Side-chain changes in a minibinder against FAM136A

The starting design is a 65-residue helical minibinder, modelled with its first helix lying along a largely helical surface of protein FAM136A from Actiniaria, the sea anemones. All structures and outcomes here are computed predictions, and none has been tested by experiment.

Target sequence, possibly one domain of the protein: MAAAAEARVKSELEKTLESLEQHQLRPIQHKSHLCAAKCCDNQSASKASVQQCMTRCFQPLQDIQKFMETELQRFQGRLSRCAQQCQDDIQDKVDTNTSQSDMNKYQEQLEKCVEKCCNDSIPVISTMHDKMKKIIRETDQKS

Starting binder: GLSYEGQLLIWELLMAIDYIIHMARLRVRARGGSPEAQAEIDRLEEEYKRAIEELAEELRREAEQ

Computed backbone of the complex, before any changes:
Amino acid sequence: MAAAAEARVKSELEKTLESLEQHQLRPIQHKSHLCAAKCCDNQSASKASVQQCMTRCFQPLQDIQKFMETELQRFQGRLSRCAQQCQDDIQDKVDTNTSQSDMNKYQEQLEKCVEKCCNDSIPVISTMHDKMKKIIRETDQKS
Amino acid sequence: GLSYEGQLLIWELLMAIDYIIHMARLRVRARGGSPEAQAEIDRLEEEYKRAIEELAEELRREAEQ
């Protein structure tokens, strides 16, 4: 039960990130490479100056990747806290005197609680996707 | 284009989701007295410590270059 919900979260994350790479990041990556190629046209510039020029060309892409990293870490933290709450709630009911029948029941309760955590996170992925598209668009417009 | 670092972050996120859920299952069983569950928890936590120590050593070695 929770395994299927977990798989849906992973699938939605993979789809979201693949779409961002293909439709939003790849054009910016293309632009950055063209910019870097022009840095190399200046044969009178020092090696260090050319490398610095190229680094500046990739700064928008690096900034976007750092923002995406932060958003993904926040998502993971949200899901982790939900699962930890599930764990704590169930652990409060369990001790070494708990029968195997009750143990099976509590493990099923844990699975349902974690399943809910996963299902509730799906709309959050959609919100995160929209936020990332907006920031990428705004960063591209500045460059 | 996602960088190697971006692809690694995605992999780490997917692995963290698996880890969180798996550990919750084990901890409930260990609370109920399962020595097998406790042994697996101890093994996974030791594996994580070792992975962190290996990463720290690699970073120290790179800094000395």

The binder's opening loop rests by target E21 and L25. Next, binder L9, I10, L13, L14, I17 and I21 form a nonpolar stripe over a surface that includes target L13, L17, L72, L79 and V114. Binder D18 pairs with target K10, though close to the like charge of target E6, and binder R25 pairs with target E111. At the far end of the helix, binder V28 meets target I90, Q107 and L110. Each variant is built on the best design so far, called the template, and compared with it.

1. S3G removes a small side chain in the opening loop that only grazes target Q65. Predicted binding is essentially unchanged, and the template stays. The glycine makes no lasting contact, suggesting that the serine contributes little.

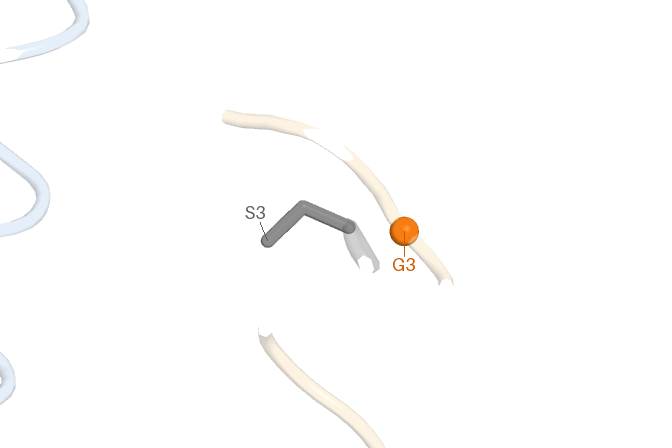
S3G, with the old binder laid onto the new pose and no target residue near enough to draw; close-ups show old side chains in gray, new ones in orange and target residues in blue. Dashes in these pictures mark polar contacts in a single prediction; the text goes by what most predictions agree on, which may be fewer bonds.

2. R29F puts an aromatic ring in place of an arginine lying against target Q107. The variant scores below the template. The ring keeps that contact and adds target M103, so contacts alone do not explain the loss; this spot may suit a flexible, charged side chain better.

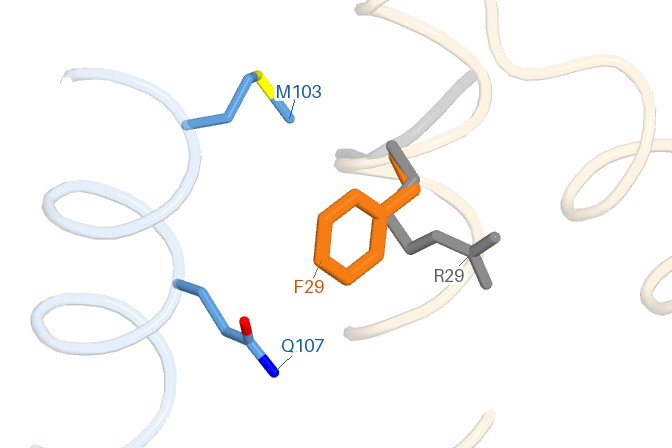
R29F with target M103 and Q107.

3. L14F enlarges a residue that rests on target K10 and E14. The variant scores about level with the template and is not kept. Phenylalanine holds both neighbours and also reaches target L13, so there seems to be room for a ring but little reward for it.

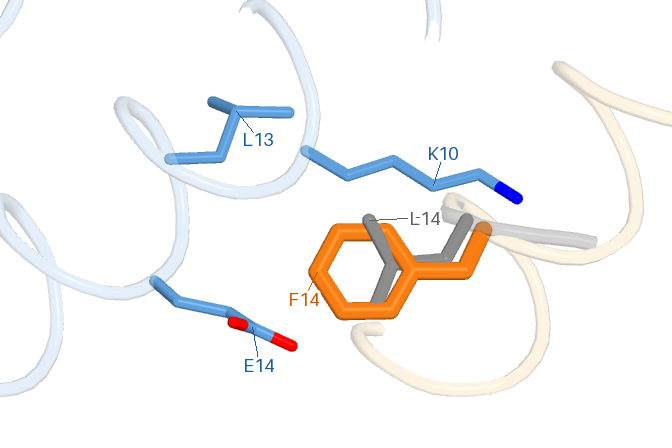
L14F with target K10, L13 and E14.

4. I10L moves the branch point of a side chain that touches target L17. Predicted binding is improved, and this becomes the template. Leucine contacts target E14 as well as L17, and binder L2 now also reaches target L17. A side chain without a branch next to the backbone may sit more comfortably in the helix here.

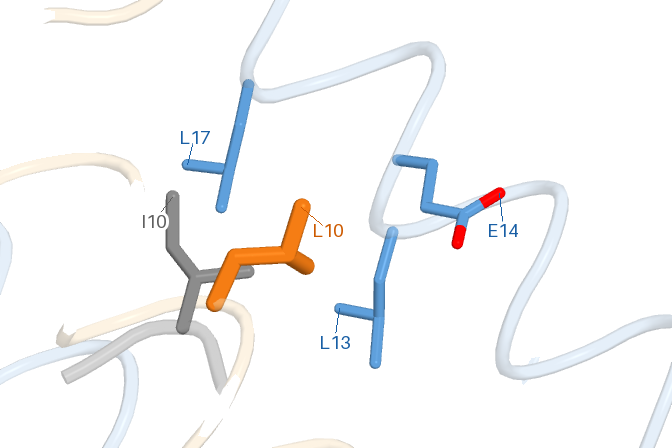
I10L with target L13, E14 and L17.

5. L9M exchanges the leucine against target E69 and L72 for a more flexible residue. Predicted binding stays about the same, so the template keeps leucine. Methionine meets the same partners, and the two nonpolar side chains appear interchangeable in this setting.

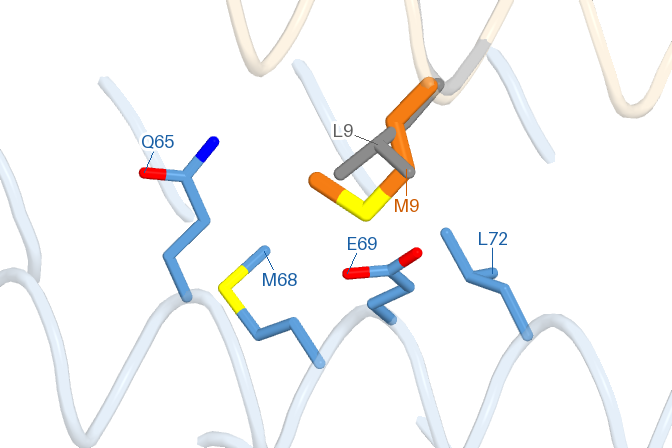
L9M with target Q65, M68, E69 and L72.

6. A16G deletes a methyl group that sits against target Q76. The result is a poorer predicted binder. Glycine has no stable contact, and binder L10 loses target E14. Both the missing methyl and glycine's tendency to loosen a helix could be responsible.

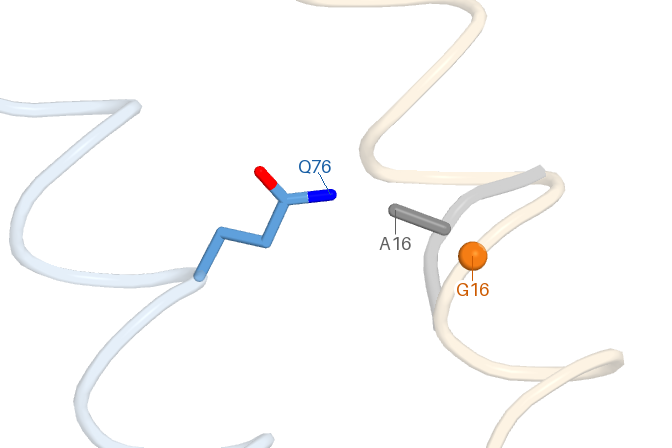
A16G with target Q76.

7. I20S, M23L and E46R come together. Binder I20 lies on target S80, M23 brushes target Q87, and E46, on the second helix, has no regular partner on the target. The variant scores above the template and replaces it. S20 forms a hydrogen bond to target S80, while L23 remains marginal and R46 uninvolved. Binder R25 gains target L110 and a backbone hydrogen bond with target Q107, though binder I17 loses target E6. Matching one hydroxyl with another is a plausible cause, but no change is tested alone.

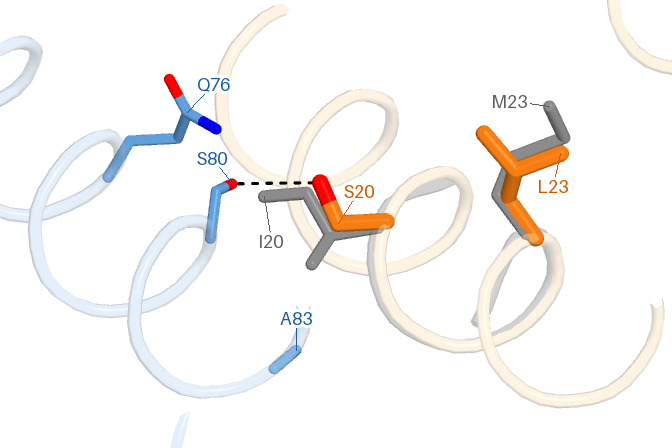
I20S and M23L with target Q76, S80 and A83.

8. G6R, L9M, H22N and R31A span the first helix. Binder G6 and H22 have no settled target contacts, L9 touches target E69, and R31 lies on target Q91 and V94, hydrogen bonding to the former's backbone. This variant is predicted to bind more tightly, and all four changes are carried forward. R6 makes a salt bridge with target E21, leans on target L25 and hydrogen bonds to target Q65. M9 spreads over target Q65, M68 and E69, N22 stays free, and A31 keeps both neighbours without the hydrogen bond. Binder V28 gains target Q87, while binder R25 and R27 lose backbone hydrogen bonds. The new arginine may outweigh these losses, although its share cannot be separated.

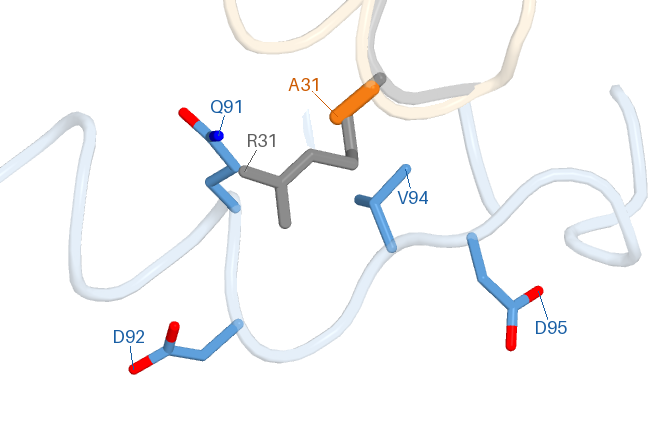
R31A with target Q91, D92, V94 and D95.

9. L2Y, L23F and R29Q alter a loop leucine on target L17 and E18, a leucine skimming target Q87, and the arginine on target Q107. Predicted binding is greatly reduced. Y2 turns to target E21 and Q29, hydrogen bonding to the latter, while F23 and binder Q29 keep the old contacts. Binder R6 loses its bond to target Q65, and V28 loses target Q87. Disturbance at both ends of the helix may explain the drop.

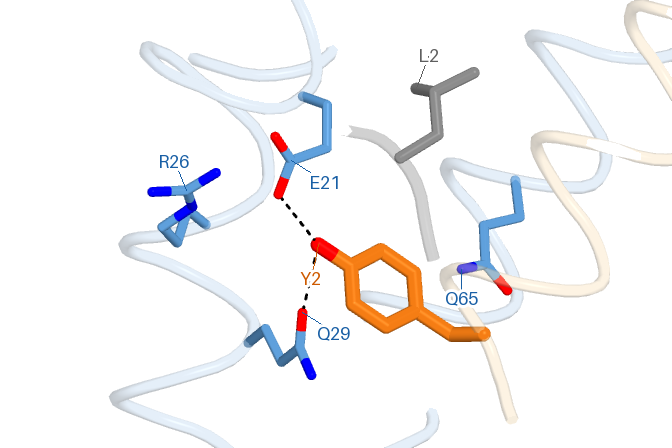
L2Y with target E21, R26, Q29 and Q65, the old binder laid onto the new pose.

10. R6G, D18L, V28I and A31N are combined. In the template, R6 engages target E21, L25 and Q65; D18 pairs with target K10; V28 fits against target Q87, I90 and L110; and A31 meets target Q91 and V94. The variant scores far below the template. G6 loses all of arginine's contacts and L18 scarcely reaches target E6, whereas I28 keeps its partners and N31 hydrogen bonds to target Q91. The loss of the salt bridges is a likely, though unproven, cause.

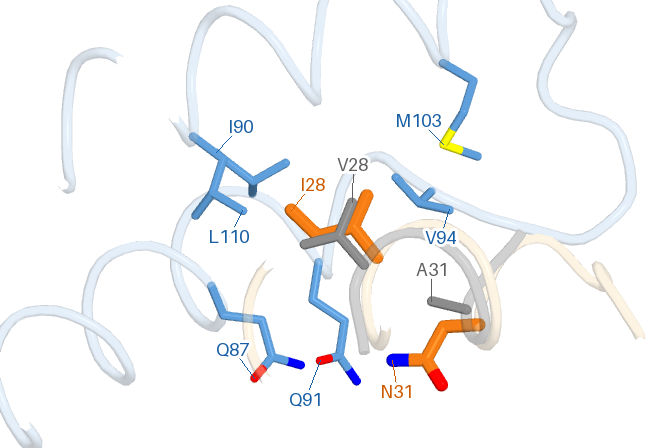
V28I and A31N with target Q87, I90, Q91, V94, M103 and L110.

11. L2Y, E5N, I17R and D18H replace residues that contact, respectively, target L17 and E18, Q65, L79 and K10. The variant is predicted to bind much more weakly. The binder shifts, the new side chains make glancing contact at most, and binder R6 loses its partners. Placing a charge against nonpolar target L79 while removing the neighbouring salt bridge may unseat the middle of the helix.

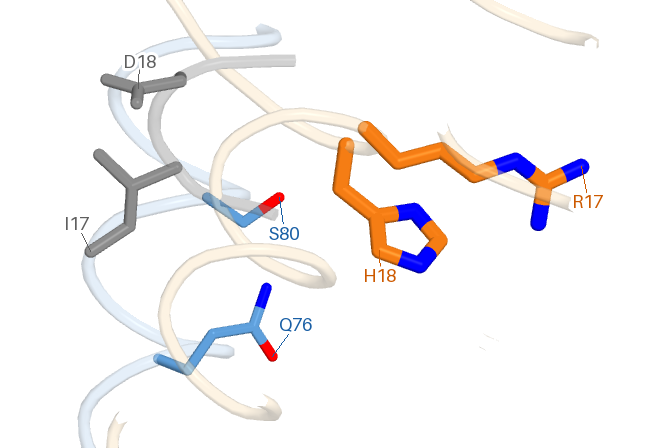
I17R and D18H with target Q76 and S80, the old binder laid onto the new pose.

12. A24G trims the alanine resting on target Q87. Predicted binding is reduced. Glycine only skims target Q87 and L110, binder V28 loses both, and the distant bridge from binder R6 to target E21 disappears. As at position 16, alanine probably supplies both close fit and helix stability.

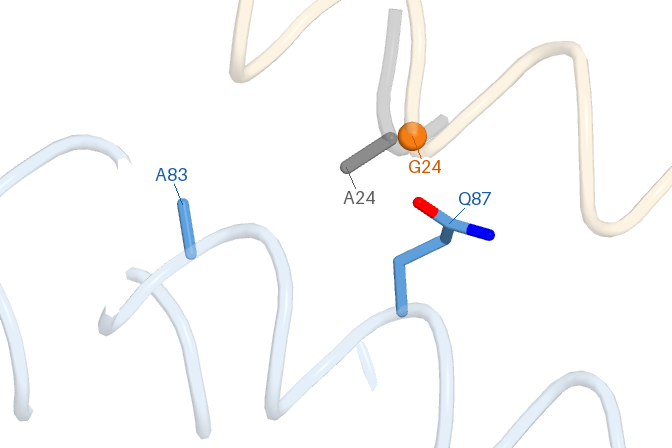
A24G with target A83 and Q87.

13. E5H, A24V and R29A change the residues lying on target Q65, Q87 and Q107, respectively. This is a far poorer predicted binder. It adopts a different pose, with V24 against target Q65 and M68 and neither H5 nor A29 engaged. Valine may be too bulky for the alanine's site, but the other changes could also contribute.

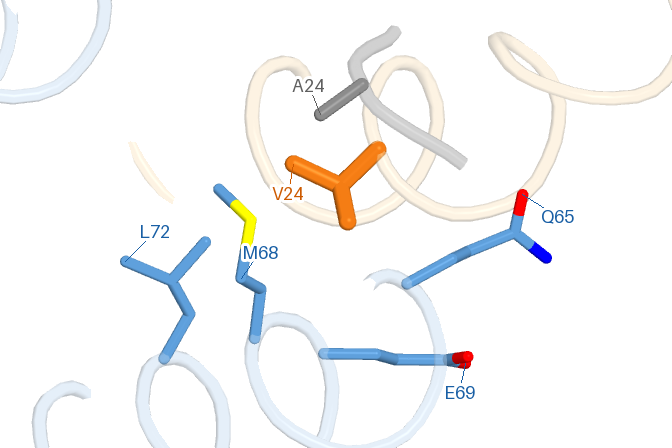
A24V with target Q65, M68, E69 and L72, the old binder laid onto the new pose.

14. L2F, E5V and A31M act on the ends of the interface, where L2 touches target L17 and E18, E5 target Q65, and A31 target Q91 and V94. Predicted binding is about unchanged, and the template stands. F2 moves to target F58, L61, Q62 and Q65, V5 stays on target Q65, and M31 adds target Q87 and I90. Binder R6 loses its bridge to target E21, which may offset the wider packing.

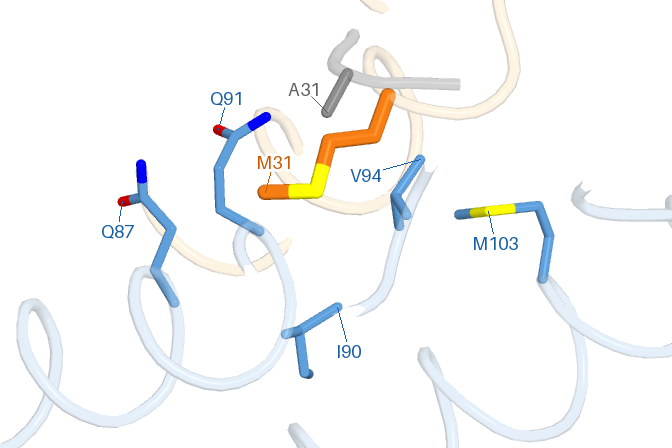
A31M with target Q87, I90, Q91, V94 and M103.

15. E5D, A16L and R25D shorten the residue on target Q65, enlarge the one on target Q76, and reverse the charge of the one that lies on target L110 and pairs with target E111. The variant scores far below the template. It cannot be placed reliably, so its contacts are unknown. Repulsion from target E111 and crowding at target Q76 are both reasonable suspects.

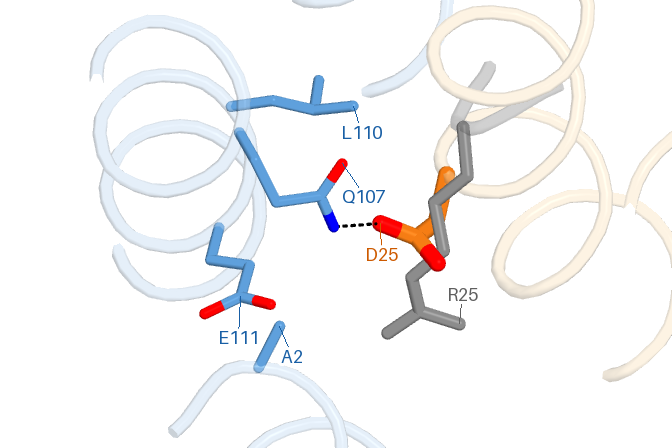
R25D with target A2, Q107, L110 and E111.

16. L2Q, S3P, L14I and A31E are made together. Binder L2 contacts target L17 and E18, S3 grazes target E21, L14 rests on target K10, and A31 meets target Q91 and V94. Predicted binding is sharply reduced. No dependable arrangement of the complex emerges, so contacts offer no explanation. An altered loop, or a negative charge beside target V94, might play a part.

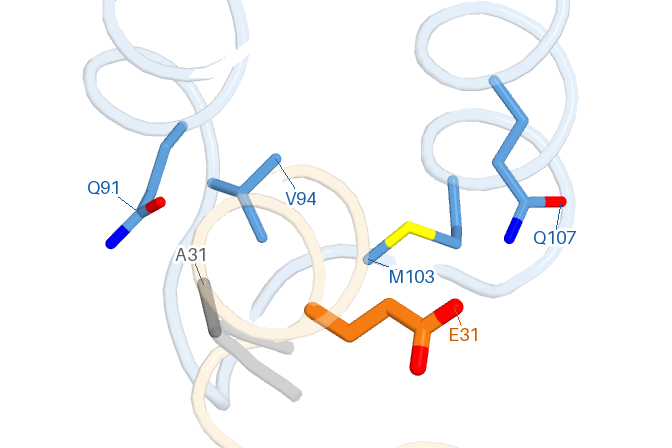
A31E with target Q91, V94, M103 and Q107, the variant laid onto the earlier design's pose.

17. L10N substitutes a polar amide for the leucine on target E14 and L17. The variant scores on a par with the template, which is retained. Asparagine still touches target L17, binder L2 loses target L17 and E18, and binder R6 switches its salt bridge from target E21 to E69. Since asparagine branches where leucine does, shape may matter more here than nonpolar character.

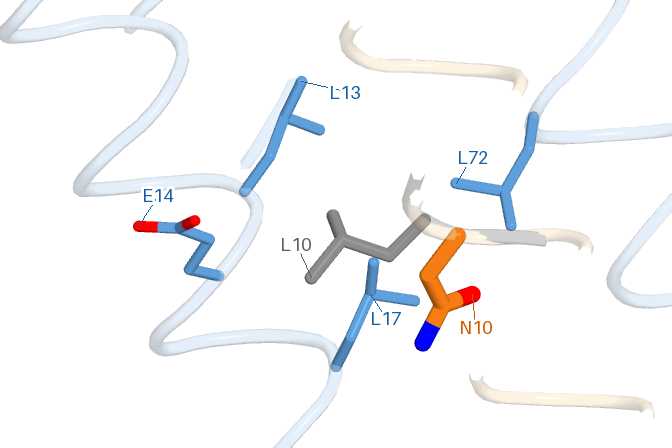
L10N with target L13, E14, L17 and L72.

The best design overall is variant 8, carrying G6R, L9M, I10L, I20S, H22N, M23L, R31A and E46R. It is a far better predicted binder than the starting design, and its interface is modelled with confidence.

Final binder: GLSYERQLMLWELLMAIDYSINLARLRVRAAGGSPEAQAEIDRLEREYKRAIEELAEELRREAEQ

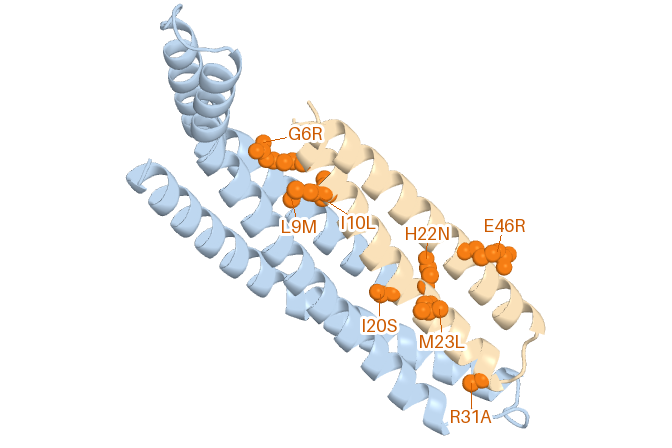
The final complex, with the target pale blue, the binder pale orange and side chains that differ from the start as orange spheres.

Against this target, the predictions favor a helix with a nonpolar face, formed by binder M9, L13, L14, I17, I21 and V28, and polar residues matched to their neighbours. These are arginine at 6 for target E21 and Q65, aspartate at 18 for target K10, serine at 20 for target S80 and arginine at 25 for target E111, although the support for each comes from combined changes. Single changes favor alanine over glycine at binder positions 16 and 24, arginine over phenylalanine at 29, and leucine over isoleucine at 10, where asparagine also serves.

With less certainty, the predictions argue against larger residues at binder positions 16 and 24, a charge at 17, and removing or reversing the charges at 6, 18 and 25. Extra nonpolar bulk at 2, 14 or 31 can add contacts without improving predicted binding.